# Side-chain changes in a minibinder for Campylobacterota cytochrome C

The starting design was an 82-residue minibinder modelled against cytochrome C from Campylobacterota.

Target sequence: MKKLLLIPTLMFSFSSVNAYTQGERIEDMQKMAQAMQDIQAGFFYNNLDIVKDGVKTLKETVVKIGPTSEEITDKDVFERWLRNNVKMTKRIKSKITRRADDIEERFADNDPRQALQAYERIAGECLKCHVELRKW

Starting binder sequence: EDYTVIMTLNEDLTEATLRVFDEDGNETVLLRVATKIPKKDGHTYFVYAYFEVDGKKFVIAVEAEVGEDSITLELLEVWQLN

The predicted pose of the binder on its target:
């Protein structure tokens, strides 16, 4: 077997700004809750611009959600939590983002039933994260 | 401030080397982390690295997906601790 078929190397860049705090996460959760309400209002008013604004806010905010600096206290405990939950969290955020795009696309395509289904899927993902991951 | 990270697994999958570079290309961190990645396909494994640069502390989580004849690395998250 050739060991050189794939050399396992990963390269990436990141920016250092500030640690993510519990206060910031509370604000971001509130922003997402408001965004969901705005999208719902867009459905009731049949107003694509309101839907678009809510979708934009939801997508921009959900990518920020994660563990806070205050929650990282024990390296071994945190690594076990990550091992059990990091992929589910990443998948939930990805699903929310994709379903938010679906809302906008389907609403703009005059398919409000399918847009509503995407909205309901997002609400389900929010609940899943809240029930299963709220300890962080 | 931006940083670039290069992570490399050894051939035995027992050690990951983490190299961190600043915006100017200077290597500011060289870290080796023991890994316990078996050479068997069908599962994914996590590599966690904690490092400090310029007084700031970080944790990265990388997923290693072991295939039949390849290994794929994917960055999951970078967290800043302070």
């Amino acid at each position: 077997m050739k060991k050189l078929l794939l050399i396992p190397t990963l390269m990436f860049s990141f920016s250092s700004v500030n640690a993510y705090t519990q206060g910031e996460r509370i604000e971001d959760m509130q922003k997402m809750a408001q965004a969901m309400q705005d999208i719902q209002a867009g459905f009731f008013y049949n107003n694509l611009d309101i839907v678009k604004d809510g979708v934009k806010t939801l997508k921009e905010t959900v990518v920020k959600i994660g563990p806070t600096s205050e929650e990282i206290t024990d390296k071994d405990v945190f690594e076990r939590w990550l091992r059990n939950n990091v992929k589910m969290t990443k998948r939930i955020k990805s699903k929310i983002t994709r379903r938010a795009d679906d809302i906008e696309e389907r609403f703009a395509d005059n398919d409000p039933r399918q847009a509503l289904q995407a909205y309901e899927r997002i609400a389900g993902e929010c609940l899943k994260c809240h029930v299963e991951l709220r300890k962080w | 401030e931006d940083y670039t990270v290069i992570m490399t697994l050894n051939e035995d999958l027992t050690e990951a080397t983490l190299r961190v570079f600043d915006e100017d290309g200077n290597e500011t961190v060289l870290l080796r982390v023991a890994t316990k990645i078996p050479k068997k396909d069908g599962h994914t494994y996590f590599v966690y690295a904690y490092f400090e640069v310029d007084g700031k502390k970080f944790v990265i989580a990388v997923e290693a997906e072991v295939g039949e004849d390849s290994i794929t690395l994917e960055l999951l998250e970078v967290w800043q601790l302070n």

The binder met the target in two regions. Its first strand paired, backbone to backbone, with the target stretch from P8 to S16, while side chains from strands 1, 6 and 7 gathered around target L10, F12 and F14. In the other region, binder F46, Y48, Y50 and W79 lay against a helical surface that included target E79, L82 and V86, and binder E63 formed a salt bridge with target K87.

All structures and binding effects here came from computing and evaluating model complexes, and none was measured. Each variant was compared with the baseline, the best design up to that point.

## Y48→N + L75→F

I'd call Y48→N + L75→F a predicted loser for binding. In strand 5, binder Y48 had rested against target E79, L82 and R83 and hydrogen-bonded to the R83 backbone. In strand 7, L75 had touched target F12. The variant could not be placed reliably, so its contacts were unknown. Losing the tyrosine ring or crowding F12 could have been responsible, and neither change was kept.

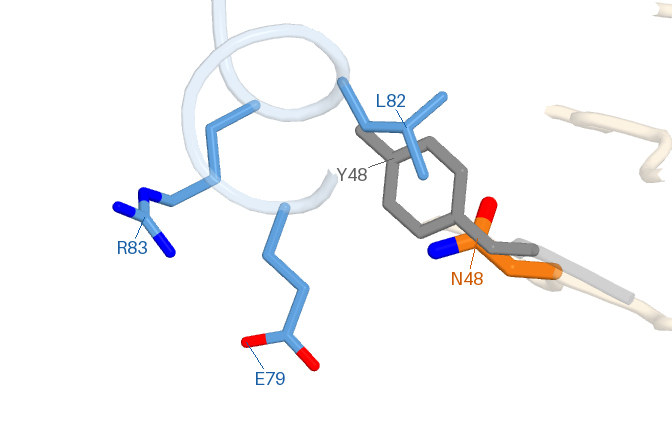
Y48→N beside target E79, L82 and R83, with the old side chain gray, the new one orange and target residues blue. In every panel, a dashed line is a polar contact in that particular model; the discussion ignores those that don't recur across predictions.

## T44→S + E77→M

Relative to the baseline, T44→S + E77→M made the predicted interaction neither stronger nor weaker. In strand 5, S44 hydrogen-bonded to target K87, where threonine had lacked a steady partner. In strand 7, M77 exchanged glutamate's faint contact with target K93 for packing against F78. Binder E1 lost its backbone pairing with target S16, so gains and losses may have cancelled. The pair was set aside.

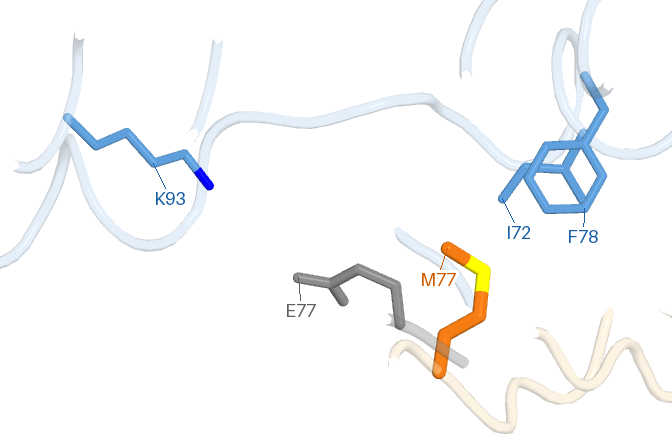
E77→M with target I72, F78 and K93.

## F46→Q

F46→Q, in strand 5, had a neutral influence on modelled binding. Phenylalanine had lain against target R83, V86 and K87, whereas glutamine only grazed these residues and L82. The ring's packing apparently contributed little that an uncharged polar side chain could not match. The baseline kept F46.

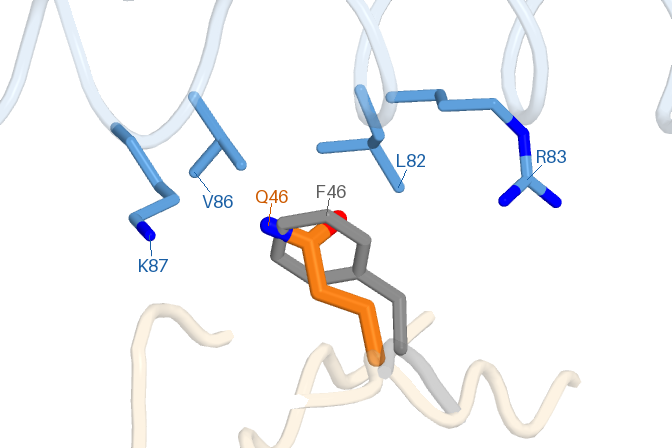
F46→Q with target L82, R83, V86 and K87.

## Y3→E

With Y3→E, the binder's engagement with the target was expected to be preserved. Glutamate kept this first-strand position's backbone hydrogen bond and packing with target F14, though contact with S16 disappeared. Strand pairing uses main-chain atoms, which may explain the tolerance. The change was not adopted.

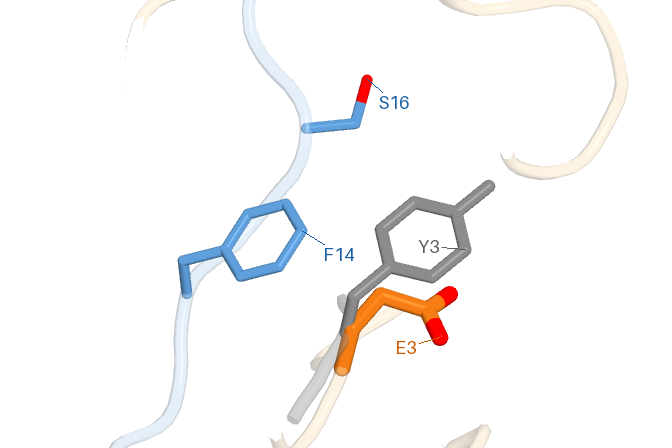
Y3→E beside target F14 and S16.

## Q80→V

I'd count Q80→V as a loss for predicted binding. In strand 7, glutamine had hydrogen-bonded to target S16 and the V17 backbone while touching N18 and A19. No dependable arrangement emerged for the variant, but valine's short, branched side chain plausibly could neither replace those bonds nor reach far enough to compensate. Q80 stayed.

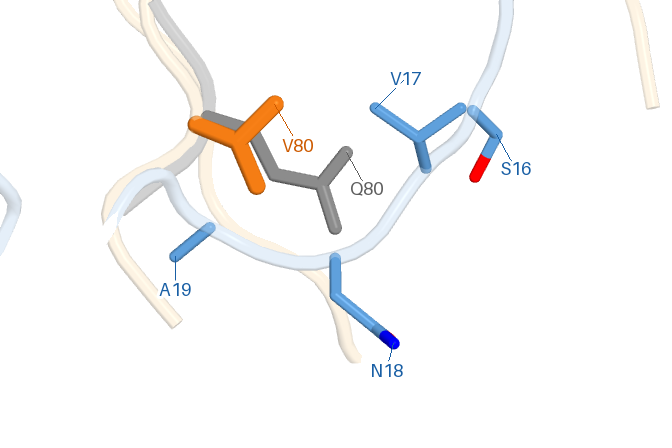
Q80→V with target S16, V17, N18 and A19.

## V62→I

Compared with the baseline, V62→I left the computed interaction about as strong. Both side chains reached from strand 6 to target L10, so the extra carbon found no new partner. Small shifts elsewhere, including lost packing between binder V78 and target F12, had no net effect, and valine was retained.

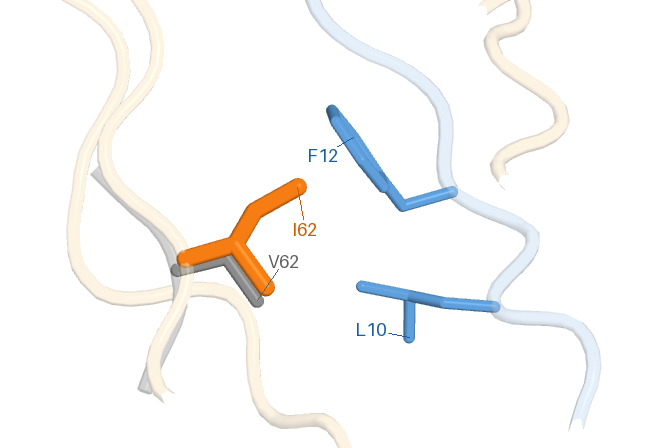
V62→I near target L10 and F12.

## Y50→L

Y50→L neither favored nor disfavored predicted binding. Tyrosine had leaned from strand 5 onto target K75 and E79, while leucine made no lasting contact. This suggested that the tyrosine's packing was dispensable in this design. The baseline was unchanged.

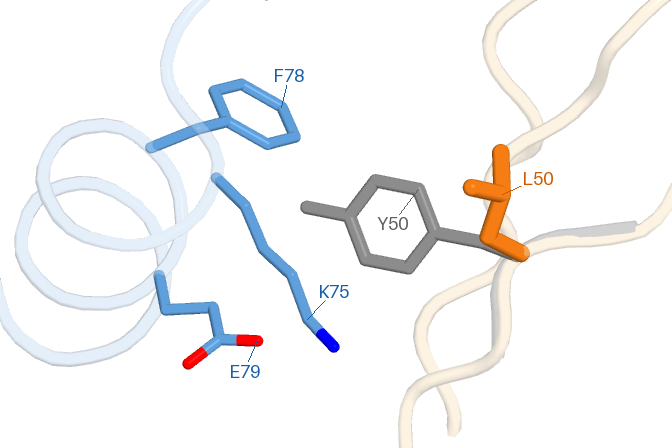
Y50→L with target K75, F78 and E79.

## E11→A

A binder carrying E11→A was predicted to engage the target about as well as before. The loop glutamate had no regular target partner, and alanine merely brushed target I7. Removing a charge at the margin of the interface seemed to matter little, and the change was left out.

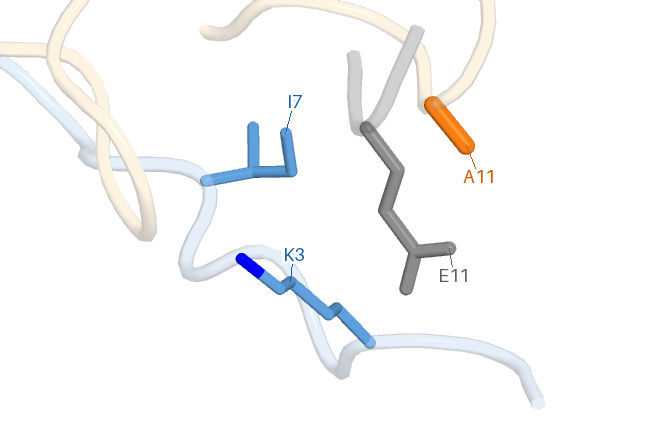
E11→A near target K3 and I7.

## K56→L

I'd call K56→L neutral for modelled binding. In strand 6, lysine had only skimmed target S16 and V17, and leucine skimmed S16 alone. A hydrophobic side chain generally pays off when it becomes buried, which such light contact probably did not allow. K56 remained.

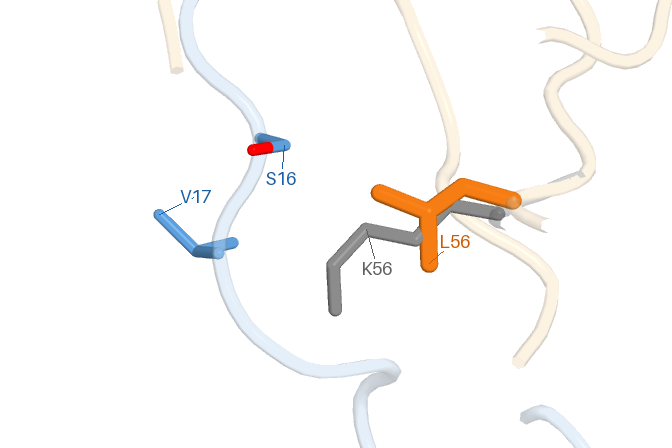
K56→L beside target S16 and V17.

## F46→R

Relative to the baseline, F46→R weakened the predicted interaction. Phenylalanine's neighbors had been target R83, V86 and K87, so arginine would have brought a positive charge close to others. Repulsion was a reasonable inference, although the modelled complex was too uncertain to show it. The change was dropped.

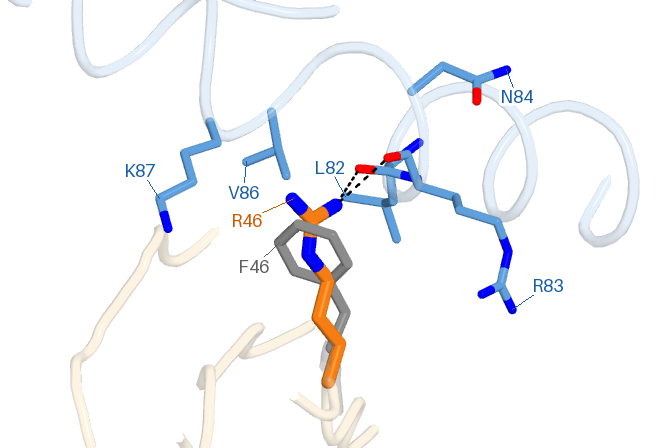
F46→R with target L82, R83, N84, V86 and K87.

## F46→D + N82→L

Together, F46→D + N82→L disfavored computed binding. Binder F46 had covered part of the target helix, while the terminal N82 had scarcely reached target A19. The variant had no trustworthy placement. Aspartate might have suited target R83 and K87 electrostatically, but a charge beside hydrophobic V86 could be costly. The effects of the changes could not be separated, and both were discarded.

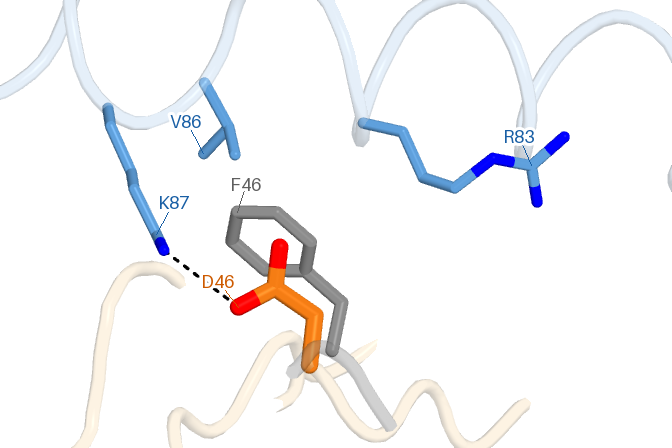
F46→D with target R83, V86 and K87.

## V78→M

With V78→M, engagement was expected to hold steady. Methionine sat against target F12 and F14 from strand 7, just as valine had. These aromatic rings seemed to accept a longer, flexible hydrophobic partner without rewarding it, and the baseline kept valine.

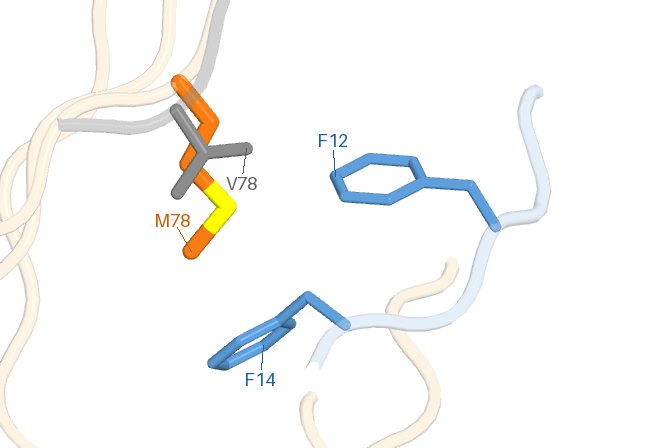
V78→M beside target F12 and F14.

## F46→Y

I'd call F46→Y a predicted winner for binding, by a large margin. Where phenylalanine had met target R83, V86 and K87, tyrosine settled against L82 and V86. Nearby, binder Y48 gained packing with target F78 and traded its hydrogen bond to the R83 backbone for one to E79. Binder Y50 bonded to the backbone of target I72.

The added hydroxyl showed no hydrogen bond of its own to the target, so the benefit may have come from a better seating of strand 5 on the helical surface. This variant became the baseline.

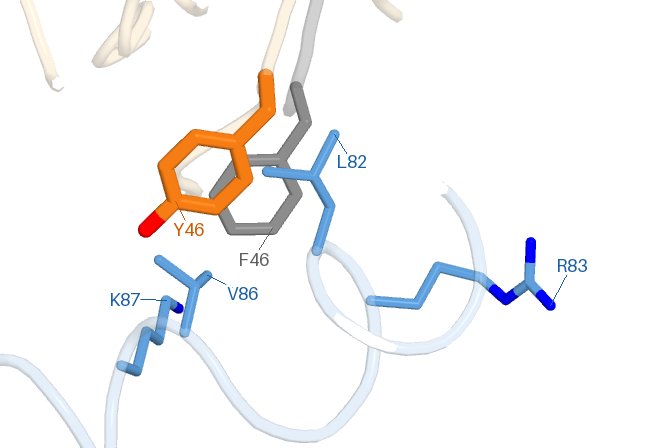
F46→Y with target L82, R83, V86 and K87.

## E11→A with Y46 in place

Against the new baseline, E11→A made the modelled interaction neither stronger nor weaker. Neither glutamate nor alanine held a steady target contact, again suggesting a peripheral role for this loop position. Binder Y48 picked up contact with target K75 without evident benefit, and E11 stayed.

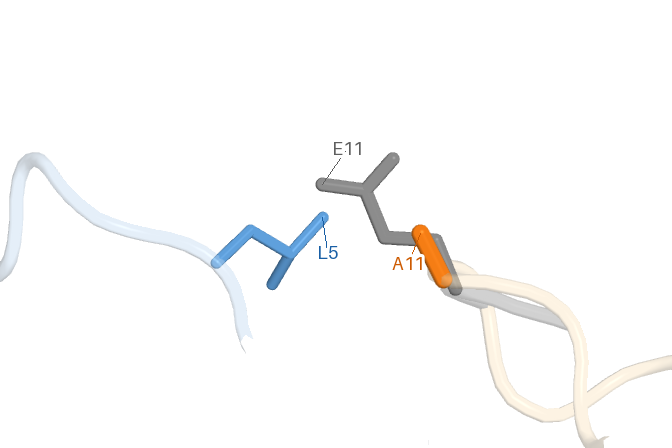
E11→A near target L5.

## T4→H + Y50→E

T4→H + Y50→E favored predicted binding. In strand 1, histidine kept threonine's hydrogen bond to target S13 but lost its packing with M11. In strand 5, glutamate gave up tyrosine's contacts with target I72, K75 and F78. Meanwhile, binder loop residue P38 came to rest on target E79 and L82.

The local losses did not explain the gain, and this variant alone could not show which change was responsible. Both were carried forward alongside Y46.

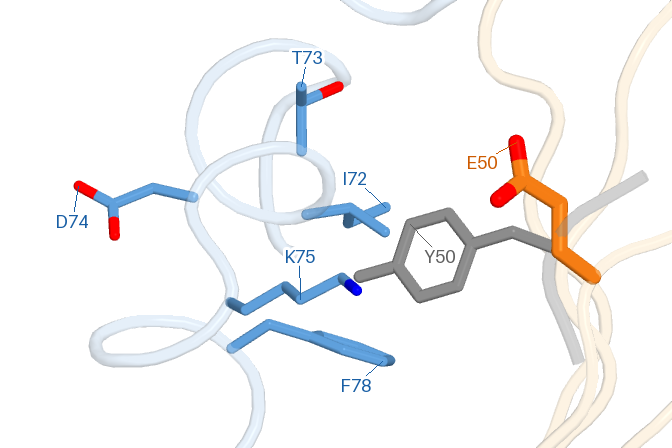
Y50→E with target I72, T73, D74, K75 and F78.

## H4→T

On taking H4→T, the binder was predicted to have its engagement greatly impaired. Threonine recovered packing with target M11 and kept the hydrogen bond to S13, but binder P38 lost its hold on target E79 and L82.

Because E50 remained, this reversal isolated position 4 and showed that histidine mattered in this background. It may have influenced how the whole binder sat, since its immediate contacts offered no explanation. H4 was retained.

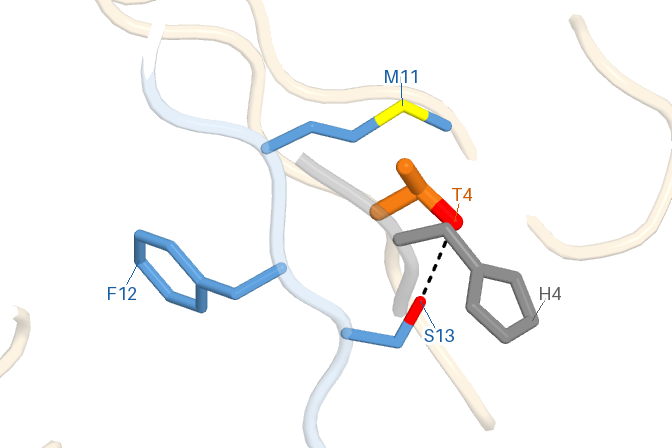
H4→T beside target M11, F12 and S13.

## Q80→F

I'd rate Q80→F a winner for computed binding. Glutamine's hydrogen bonds to target S16 and the backbone of V17 and N18 gave way to a ring lying along F14, S15, S16 and V17. Binder N82 also gained backbone pairing with target A19. Since valine had fared worse here, the advantage probably lay in the ring's reach and broad face more than in hydrophobicity alone. F80 joined the baseline.

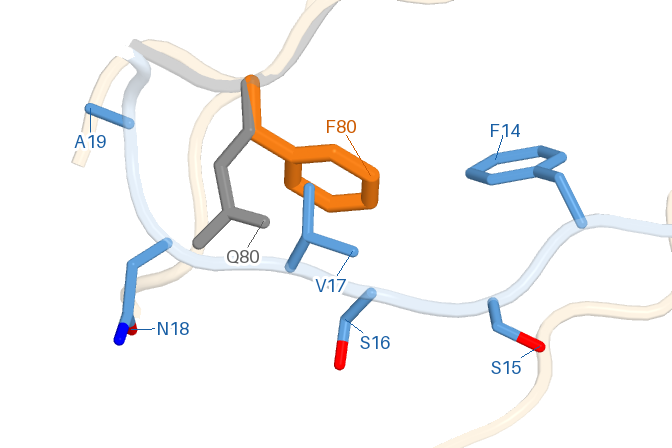
Q80→F with target F14, S15, S16, V17, N18 and A19.

## I6→F + Y48→I

Relative to the baseline, I6→F + Y48→I made the predicted interaction much weaker. In strand 1, F6 kept isoleucine's contact with target M11 and added T9, but binder L9 lost its backbone pairing with target P8. In strand 5, I48 retained only target L82, giving up tyrosine's packing with F78 and E79 and its hydrogen bond to E79. Either disturbance could have contributed, and neither change was kept.

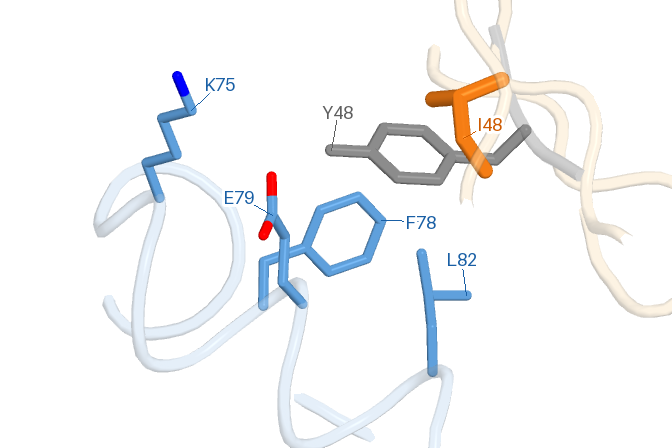
Y48→I with target K75, F78, E79 and L82.

## T4→H + F46→Y + Y50→E + Q80→F

The best design overall combined these changes. It was predicted to bind far better than the starting design, and its interface was modelled with confidence.

Final binder sequence: EDYHVIMTLNEDLTEATLRVFDEDGNETVLLRVATKIPKKDGHTYYVYAEFEVDGKKFVIAVEAEVGEDSITLELLEVWFLN

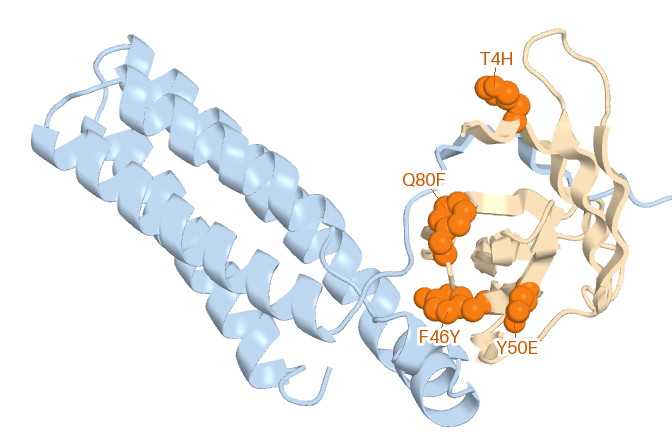
The whole final complex, with the target pale blue, the binder pale orange and the side chains that differ from the start as orange spheres.

## What this target wants from a binder

The predictions favored a binder that paired its first strand with target P8 to S16 and surrounded target L10, F12 and F14 with hydrophobic side chains, including binder V5, F58, I60, L73, L75 and V78. Along this stretch, histidine was preferred to threonine at binder position 4, at least alongside E50. At position 80, a broad phenylalanine ring did better than glutamine, while the short valine did worse.

Against the target's helical surface, the predictions favored tyrosine at binder position 46, lying on target L82 and V86. Binder Y48 supplied both ring packing and a hydrogen bond to target E79, supported by binder W79 and the salt bridge from binder E63 to target K87. Binder positions 3, 11, 50, 56, 62 and 78 each tolerated a substitution without gain.

The predictions argued against a charge at binder position 46 and a smaller, nonaromatic residue at 48. That evidence was direct for arginine at 46, but only suggestive for aspartate there and for the replacements at 48, each of which came with a second change.